# Nanobody design against a DUF616 protein

The target is a DUF616 domain-containing protein from a viral metagenome, possibly a single domain of it.

Target sequence: MDLAFYTYFYGSNNNPAFYIPEIPTLKYKCYYFTNNMNMFNLLKNSNWIPIFDNKPINENLIASCMDGKDIKVLPHKNDVLQSHSYLCYLDNKLIHIDIDFVERYINNYFIQQNYALLLRVHQFVHESVWNEFKESMLQERYRIQSDQYRQYIKSQLDNGLSETTPTHCTCNFIIRNMKHEKINSINETWYQHIQECGIQDQISFFFVKQIYESYIFPYTESQYKQHQNRQQYNMMSLINNVTRIVM

Starting nanobody, numbered sequentially along its chain: QVQLQESGGGLVQAGGSLRLSCAVSGSISNIVLMDWYRQAPGKQRELVASLLRDGFIIYADSVKGRFTITRDNAKNTVYLQMNSLKPEDTAVYYCHAKERDDDDDDYYSEYWGQGTQVTVSS

In silico complex, binder last:
């Protein structure tokens, strides 16, 4: 099948997400996008297909994360990615991808049914968007944008979207049907919501999923693992102060 | 291995105050946050307040300025001070904790208390 995998890293050498995982498979093309020349040169010695993006390196962690969102959510506008019938996005921390799972799910839900996206149901964040907000506050990078997230959520509720959902998804692994008639509008709507919400795209996806509910299949099975070096990834510095966050 | 016991619920007139307590027992070194949730009859359970291990605090909009979450580390107890109570605050209040799972970096174990009833009369 015409399937490819892709991930990215945008930022400086000191960014905790500077990491090259094993490729998902040798069977399909695996692309790694970066604006970091050191990362690009390291990728040449790997099984990844390295793609250099000439965006300036941003030392600010929030802005650096935002620089890569078009890679993650706008593959239909990417010259390399747009030609594939099916795409799997993965965060660069994910390893041990179950390729047989991906192929079966594409056959069952894209070919035999008319879904546009497949995402995994979140293992432990359920029901309320405020539970996702609370989970995000465990990480300092998300706390910086906490007022922006709160304002975004309130805006979506004022527009009539639901504060709760029966299924909330993780966004670290996304299977896309690139030939689906709704894929471009889903991607562009999500990108617009990310610009308003901020870097925690699981908060924005909570509402984008409601808009496109019939085109998005939330699955429960595990198909990957994460790299165990979490100190480089989780940004464990926390703010210990009297500042309160109102929901 | 973590056990939560709520206390301090009861009947109070509108405008009154209550303090809920959540006593924590067992192995607490891996607890990353403590919460209060509430559930009124026929409604979804909702987050009221959250206290993260490093002292970061979250409140629901509906309780802002009226409720205060605190921790007494010597007693391993989390409190919810509820002031200016309204009839809409009537619910069963649940203490909740998340613990980091030693075997799965992406998963947290969750613990719930049995709940304590708060009833606010008009």
């Amino acid at each position: 099948m015409d399937l490819a995998f892709y991930t990215y890293f945008y930022g400086s050498n000191n960014n905790p997400a500077f990491y090259i995982p094993e490729i998902p498979t040798l069977k399909y093309k695996c692309y790694y996008f970066t604006n970091n020349m050191n990362m690009f040169n390291l990728l040449k010695n790997s099984n990844w297909i390295p793609i250099f993006d000439n965006k300036p390196i941003n030392e600010n962690l929030i802005a650096s994360c935002m620089d890569g969102k078009d890679i993650k959510v706008l593959p239909h506008k990417n010259d390399v990615l747009q030609s594939h019938s099916y795409l799997c996005y993965l965060d660069n921390k994910l390893i041990h991808i179950d390729i047989d799972f991906v192929e079966r799910y594409i056959n069952n839900y894209f070919i035999q049914q008319n879904y546009a996206l497949l995402l995994r149901v979140h293992q432990f964040v359920h029901e309320s968007v405020w539970n996702e907000f609370k989970e995000s506050m465990l990480q300092e990078r998300y706390r910086i944008q906490s007022d922006q997230y709160r304002q975004y959520i309130k805006s979506q509720l004022d527009n009539g979207l639901s504060e709760t959902t029966p299924t909330h998804c993780t966004c670290n692994f996304i299977i896309r049907n690139m030939k689906h008639e709704k894929i471009n509008s889903i991607n562009e709507t999500w990108y617009q919501h990310i610009q308003e919400c901020g870097i925690q795209d699981q908060i924005s996806f909570f509402f984008v999923k409601q808009i496109y509910e019939s085109y998005i299949f939330p699955y429960t099975e595990s198909q990957y693992k994460q790299h165990q070096n979490r100190q480089q990834y989780n940004m464990m510095s926390l703010i210990n102060n009297v500042t309160r966050i109102v929901m | 291995q973590v056990q939560l016991q709520e206390s301090g619920g009861g009947l109070v007139q509108a405008g009154g105050s209550l303090r809920l307590s959540c006593a924590v027992s067992g192995s607490i070194s891996n607890i990353v946050l403590m919460d209060w949730y509430r559930q009124a009859p026929g409604k979804q359970r909702e987050l009221v307040a959250s206290l993260l291990r490093d002292g970061f605090i979250i409140y629901a909009d509906s309780v802002k300025g009226r409720f205060t979450i605190t921790r007494d580390n010597a007693k391993n107890t989390v409190y919810l001070q509820m002031n200016s109570l309204k009839p809409e605050d009537t619910a069963v209040y649940y203490c909740h904790a998340k613990e980091r799972d030693d075997d799965d970096d992406d998963y947290y174990s969750e613990y719930w208390g049995q709940g304590t009833q708060v009833t606010v009369s008009s």

None of these binders has been made or tested, so every structure and outcome is a computed prediction.

## CDR2 and the target's helical face

What comes of swapping F56Y in CDR2 and D102E in CDR3? The variant is about level with the starting design and is not kept. Y56 lies against target M137 and R143 as F56 did, and neither acid at 102 holds a steady contact. The pose shifts, and binder I58 loses touch with target F133.

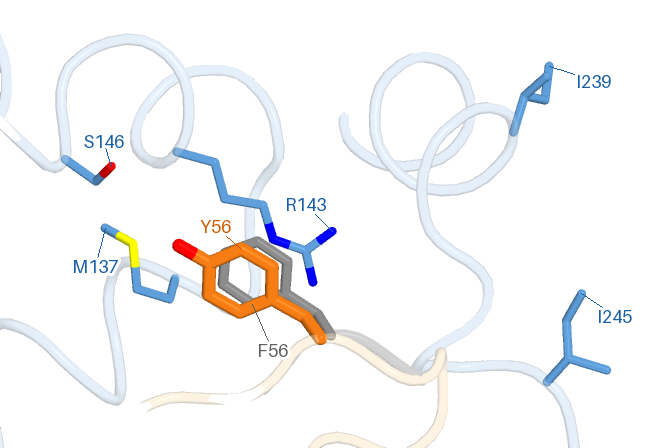
F56Y near target M137 and R143, with the old side chain gray, the new one orange and target residues blue. Only one of the repeated predictions is pictured each time, with dashes for its possible hydrogen bonds; a bond that most other predictions lack is treated as absent in the text.

How does CDR2 take F56L with I58L? By the score, this variant is far inferior to the start. F56 covered target M137 and R143, while I58 rested on target F133, K134 and M137. With two leucines, no reliable binding pose emerges. Both positions stay hydrophobic, so shape probably matters here.

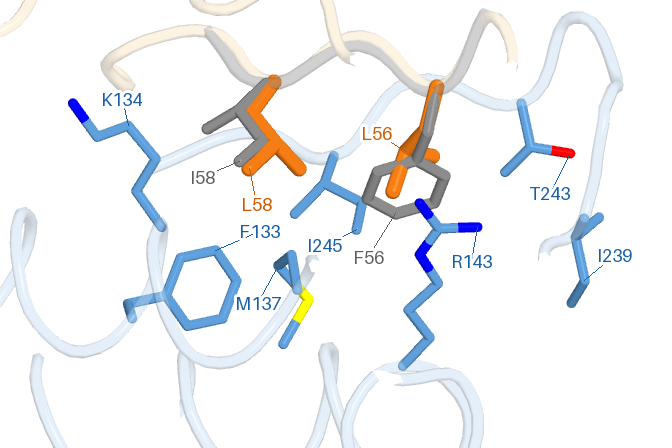
I58L and F56L, laid onto the earlier pose, near target F133, K134, M137 and R143.

What about S50Y in CDR2 with D106R in CDR3? The pair is also far inferior to the start, and its pose is uncertain. Little S50 sat against target K134, where a ring may not fit. D106 touched target Q226, and an arginine there might be repelled by nearby target R230. Either swap could be responsible.

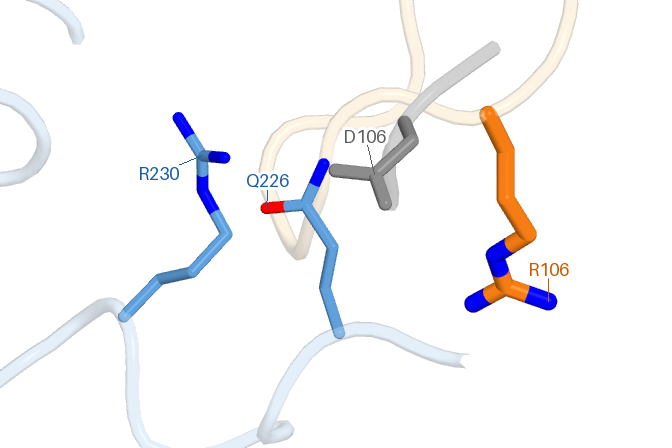
D106R near target Q226 and R230.

## The CDR3 edge and its neighbours

What happens with L33F in CDR1 and D106Y in CDR3? The variant is far superior by the score and becomes the best design so far. F33 keeps the leucine's contacts with target K134 and L138 and adds E135, suggesting that a broad ring covers this helix more fully. Y106 gives up the aspartate's contact with target Q226 and only grazes Q123 and F124.

The pose also shifts: binder D61 settles against target K154, and binder K98 hydrogen-bonds to the backbone of target F124. The gain cannot be assigned to one swap.

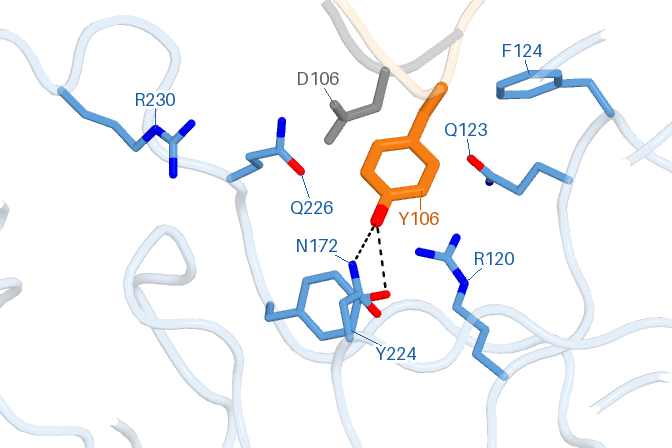
D106Y among target Q123, F124, Q226 and R230.

How does F56Y fare alongside Y108I in CDR3? This combination is superior to the best design so far, and both swaps carry forward. Y56 still meets target M137 and R143, and I108 takes over the tyrosine's place on target F124. With the same partners before and after, the contacts do not explain the improvement.

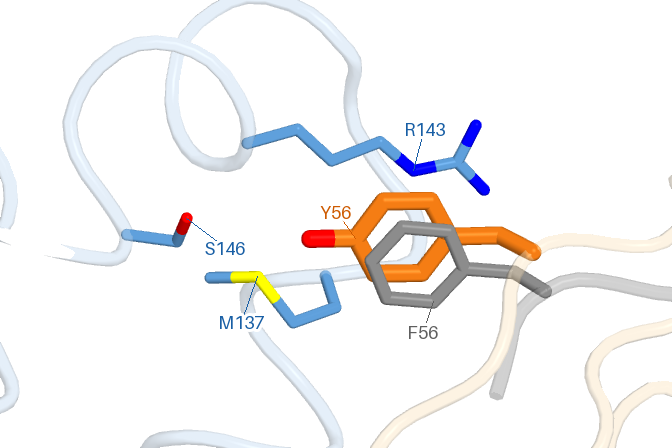
F56Y beside target M137, R143 and S146.

What follows from Y56R with R100I in CDR3? The score marks the variant as far inferior to the best design so far. Y56 lay on target M137 and R143, R100 only brushed target L138, and now no dependable pose is found. Trading a ring for a positive charge beside target R143 is a plausible cause, though R100I may contribute.

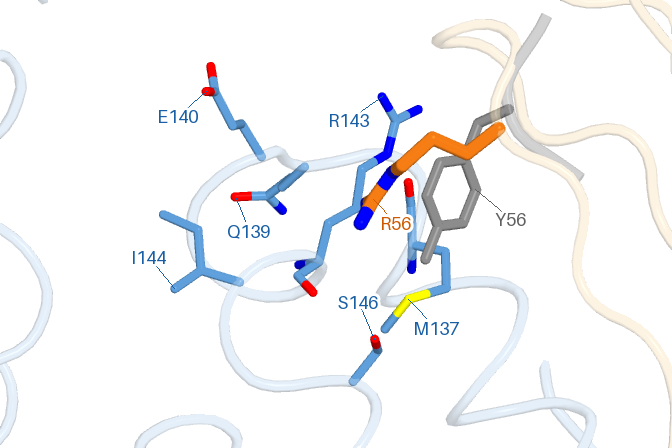
Y56R, laid onto the earlier pose, near target M137 and R143.

Where do S50E and Y106T leave the design? It is far inferior by the score, with no trustworthy pose. Glutamate might seem a natural partner for target K134, but both larger replacements for S50 appear in much poorer variants, hinting at limited room. Threonine also removes the Y106 ring, which in the best design so far leans on target H227 and R230 and hydrogen-bonds to R230.

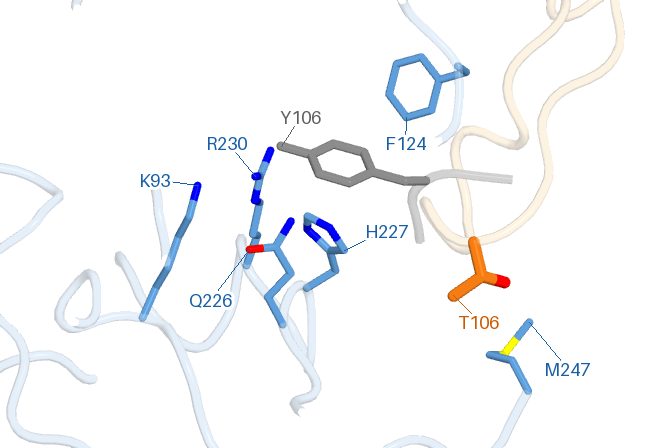
Y106T, laid onto the earlier pose, near target H227 and R230.

## Around target K134 and E135

What is the effect of L52F in CDR2 with K98R in CDR3? The variant roughly ties the best design so far, which stays in place. F52 adds target K134 to the leucine's partners, M137 and L138. R98 preserves the salt bridge to target E135 and reaches F124. However, the pose moves and binder F33 loses target E135, perhaps offsetting these additions.

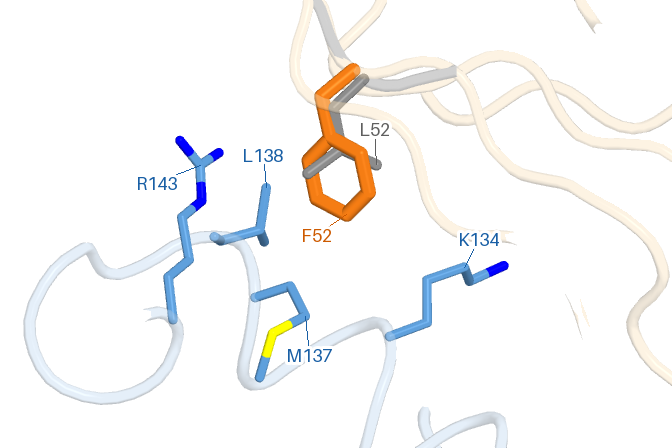
L52F beside target K134, M137 and L138.

How do D35S in CDR1 and Y59N in CDR2 turn out? Together they are far inferior by the score, and the binder cannot be placed with confidence. Serine cannot form the salt bridge that D35 made with target K134. Y59 hydrogen-bonded to target R150 through backbone, which asparagine could in principle also do. The lost charge is thus the likelier explanation, although the tyrosine may support the nanobody's fold.

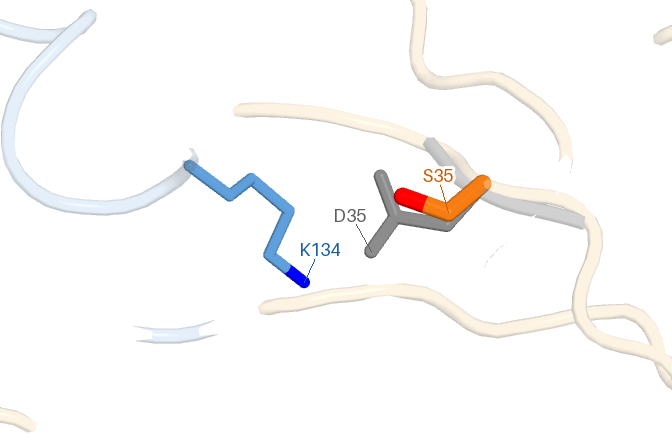
D35S, laid onto the earlier pose, beside target K134.

What do K98S and I108F do in CDR3? The resulting variant is superior by the score and takes over as the best design so far. S98 gives up the salt bridge to target E135 and has no steady partner, while F108 extends the isoleucine's contact with target F124 to include Q123. Wider coverage by the ring may help, and the salt bridge from position 98 appears dispensable.

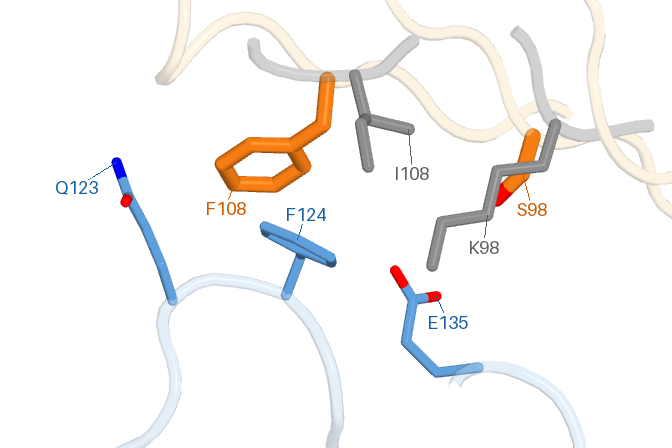
I108F and K98S near target Q123, F124 and E135.

What results from F33Y with E110F in CDR3? This variant is inferior to the best design so far. Y33 stays on target K134 and L138 but hydrogen-bonds to E135 instead of packing against it. F110 reaches target F124, where the glutamate had no steady contact, and binder D105 gains a hydrogen bond to target Q226. These additions do not explain the decline, though partly burying a hydroxyl at 33 could carry a cost.

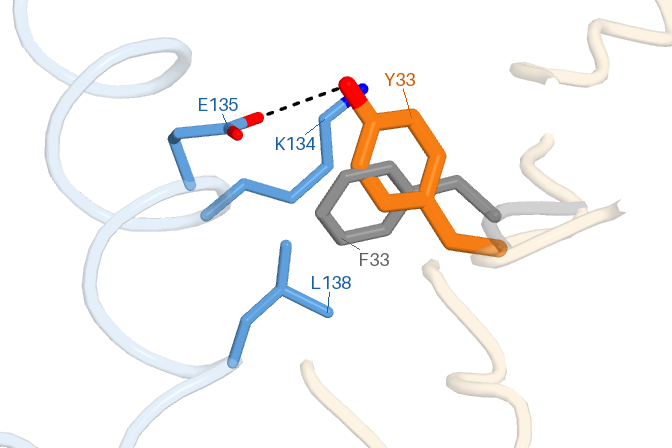
F33Y beside target K134, E135 and L138.

## CDR2 beside target M137 and R143

How does the design respond to D54L and I58E in CDR2? By the score it is far inferior to the best design so far, and no convincing pose remains. Leucine removes the D54 salt bridge to target R143. Glutamate puts a charge where I58 nestled against target F133, K134 and M137. Each swap plausibly mismatches its site, one too nonpolar and the other too polar.

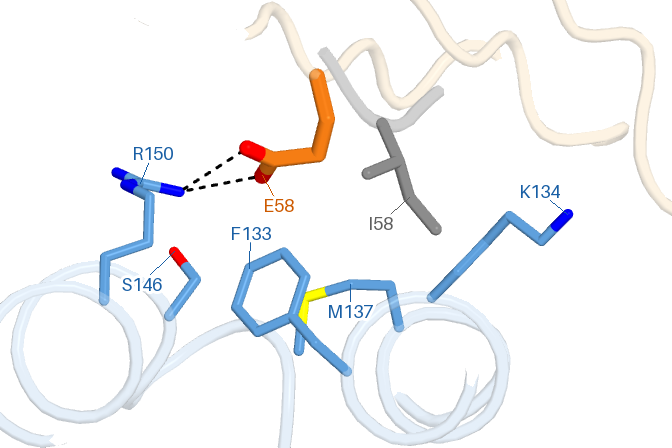
I58E, laid onto the earlier pose, near target F133, K134 and M137.

And L52I with D105H in CDR3? The score is essentially unchanged, and the swaps are not adopted. Although the pose shifts, I52 meets target M137 and L138 just as leucine did. D105 only skimmed target Q226 and Q228, and H105 holds no steady contact, so little seems to be at stake there.

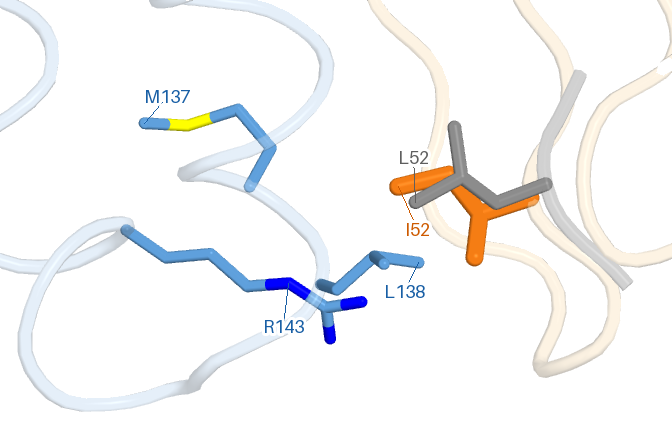
L52I beside target M137 and L138.

What comes of R53I and Y56I in CDR2? The pair is inferior to the best design so far. R53 had no steady partner, whereas I53 touches target I239. I56 keeps target R143 but trades M137 for I245, and in the shifted pose binder I57 meets target R244. These new contacts may not make up for losing the ring on target M137.

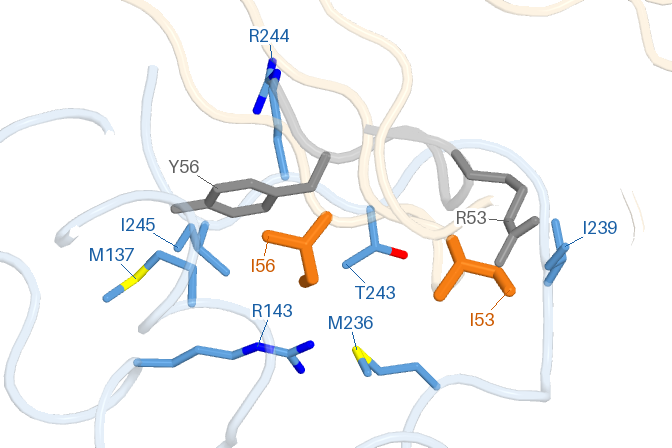
Y56I and R53I near target M137, R143, I239 and I245.

How do R53K and Y56Q fare at the same positions? They too are inferior by the score. Like the arginine, K53 has no steady contact. Q56 rests against target R143 and hydrogen-bonds to it, but leaves target M137. That loss again accompanies a decline, which suggests that the ring's packing matters.

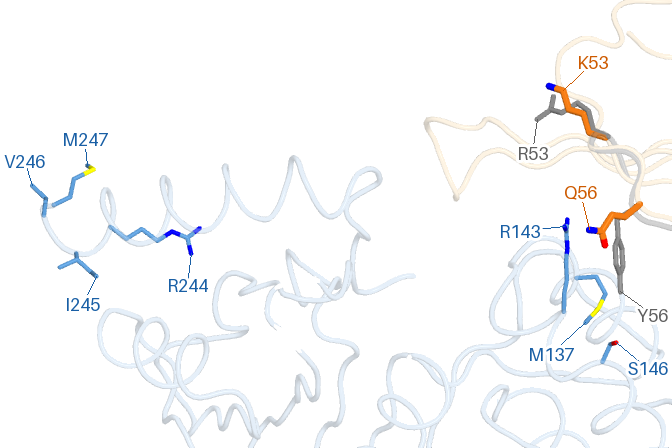
Y56Q and R53K near target M137 and R143.

## What this target wants

The best design overall carries L33F, F56Y, K98S, D106Y and Y108F. It is far superior to the start by the score, and its interface is predicted with confidence.

Final sequence: QVQLQESGGGLVQAGGSLRLSCAVSGSISNIVFMDWYRQAPGKQRELVASLLRDGYIIYADSVKGRFTITRDNAKNTVYLQMNSLKPEDTAVYYCHASERDDDDDYYFSEYWGQGTQVTVSS

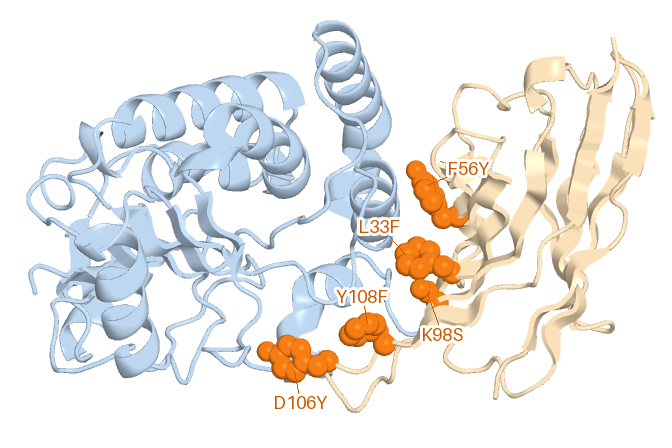
The whole final complex, with the target pale blue, the binder pale orange and side chains that differ from the start as orange spheres.

Because swaps came in pairs, preferences at single positions are inferences. The predictions favor a binder that surrounds target K134, with an acid at 35, a hydrogen bond from framework Y37, and packing from F33, L47 and a small S50. They favor hydrophobic cover for target M137 and L138, including an aromatic ring at 56 and isoleucine at 58, while 52 tolerates leucine, isoleucine or phenylalanine.

Around this core, binder D54 and D61 form salt bridges with target R143 and R150, and binder R100 pairs with target E135 in the final model. In CDR3, F108 covers target Q123 and F124. Y106 belongs to the favored design too, though its partners vary between models.

The predictions argue against enlarging 50, removing the acids at 35 or 54, losing the ring at 56, or putting a charge at 56 or 58. An added hydrogen bond or contact is not enough by itself to signal stronger predicted binding.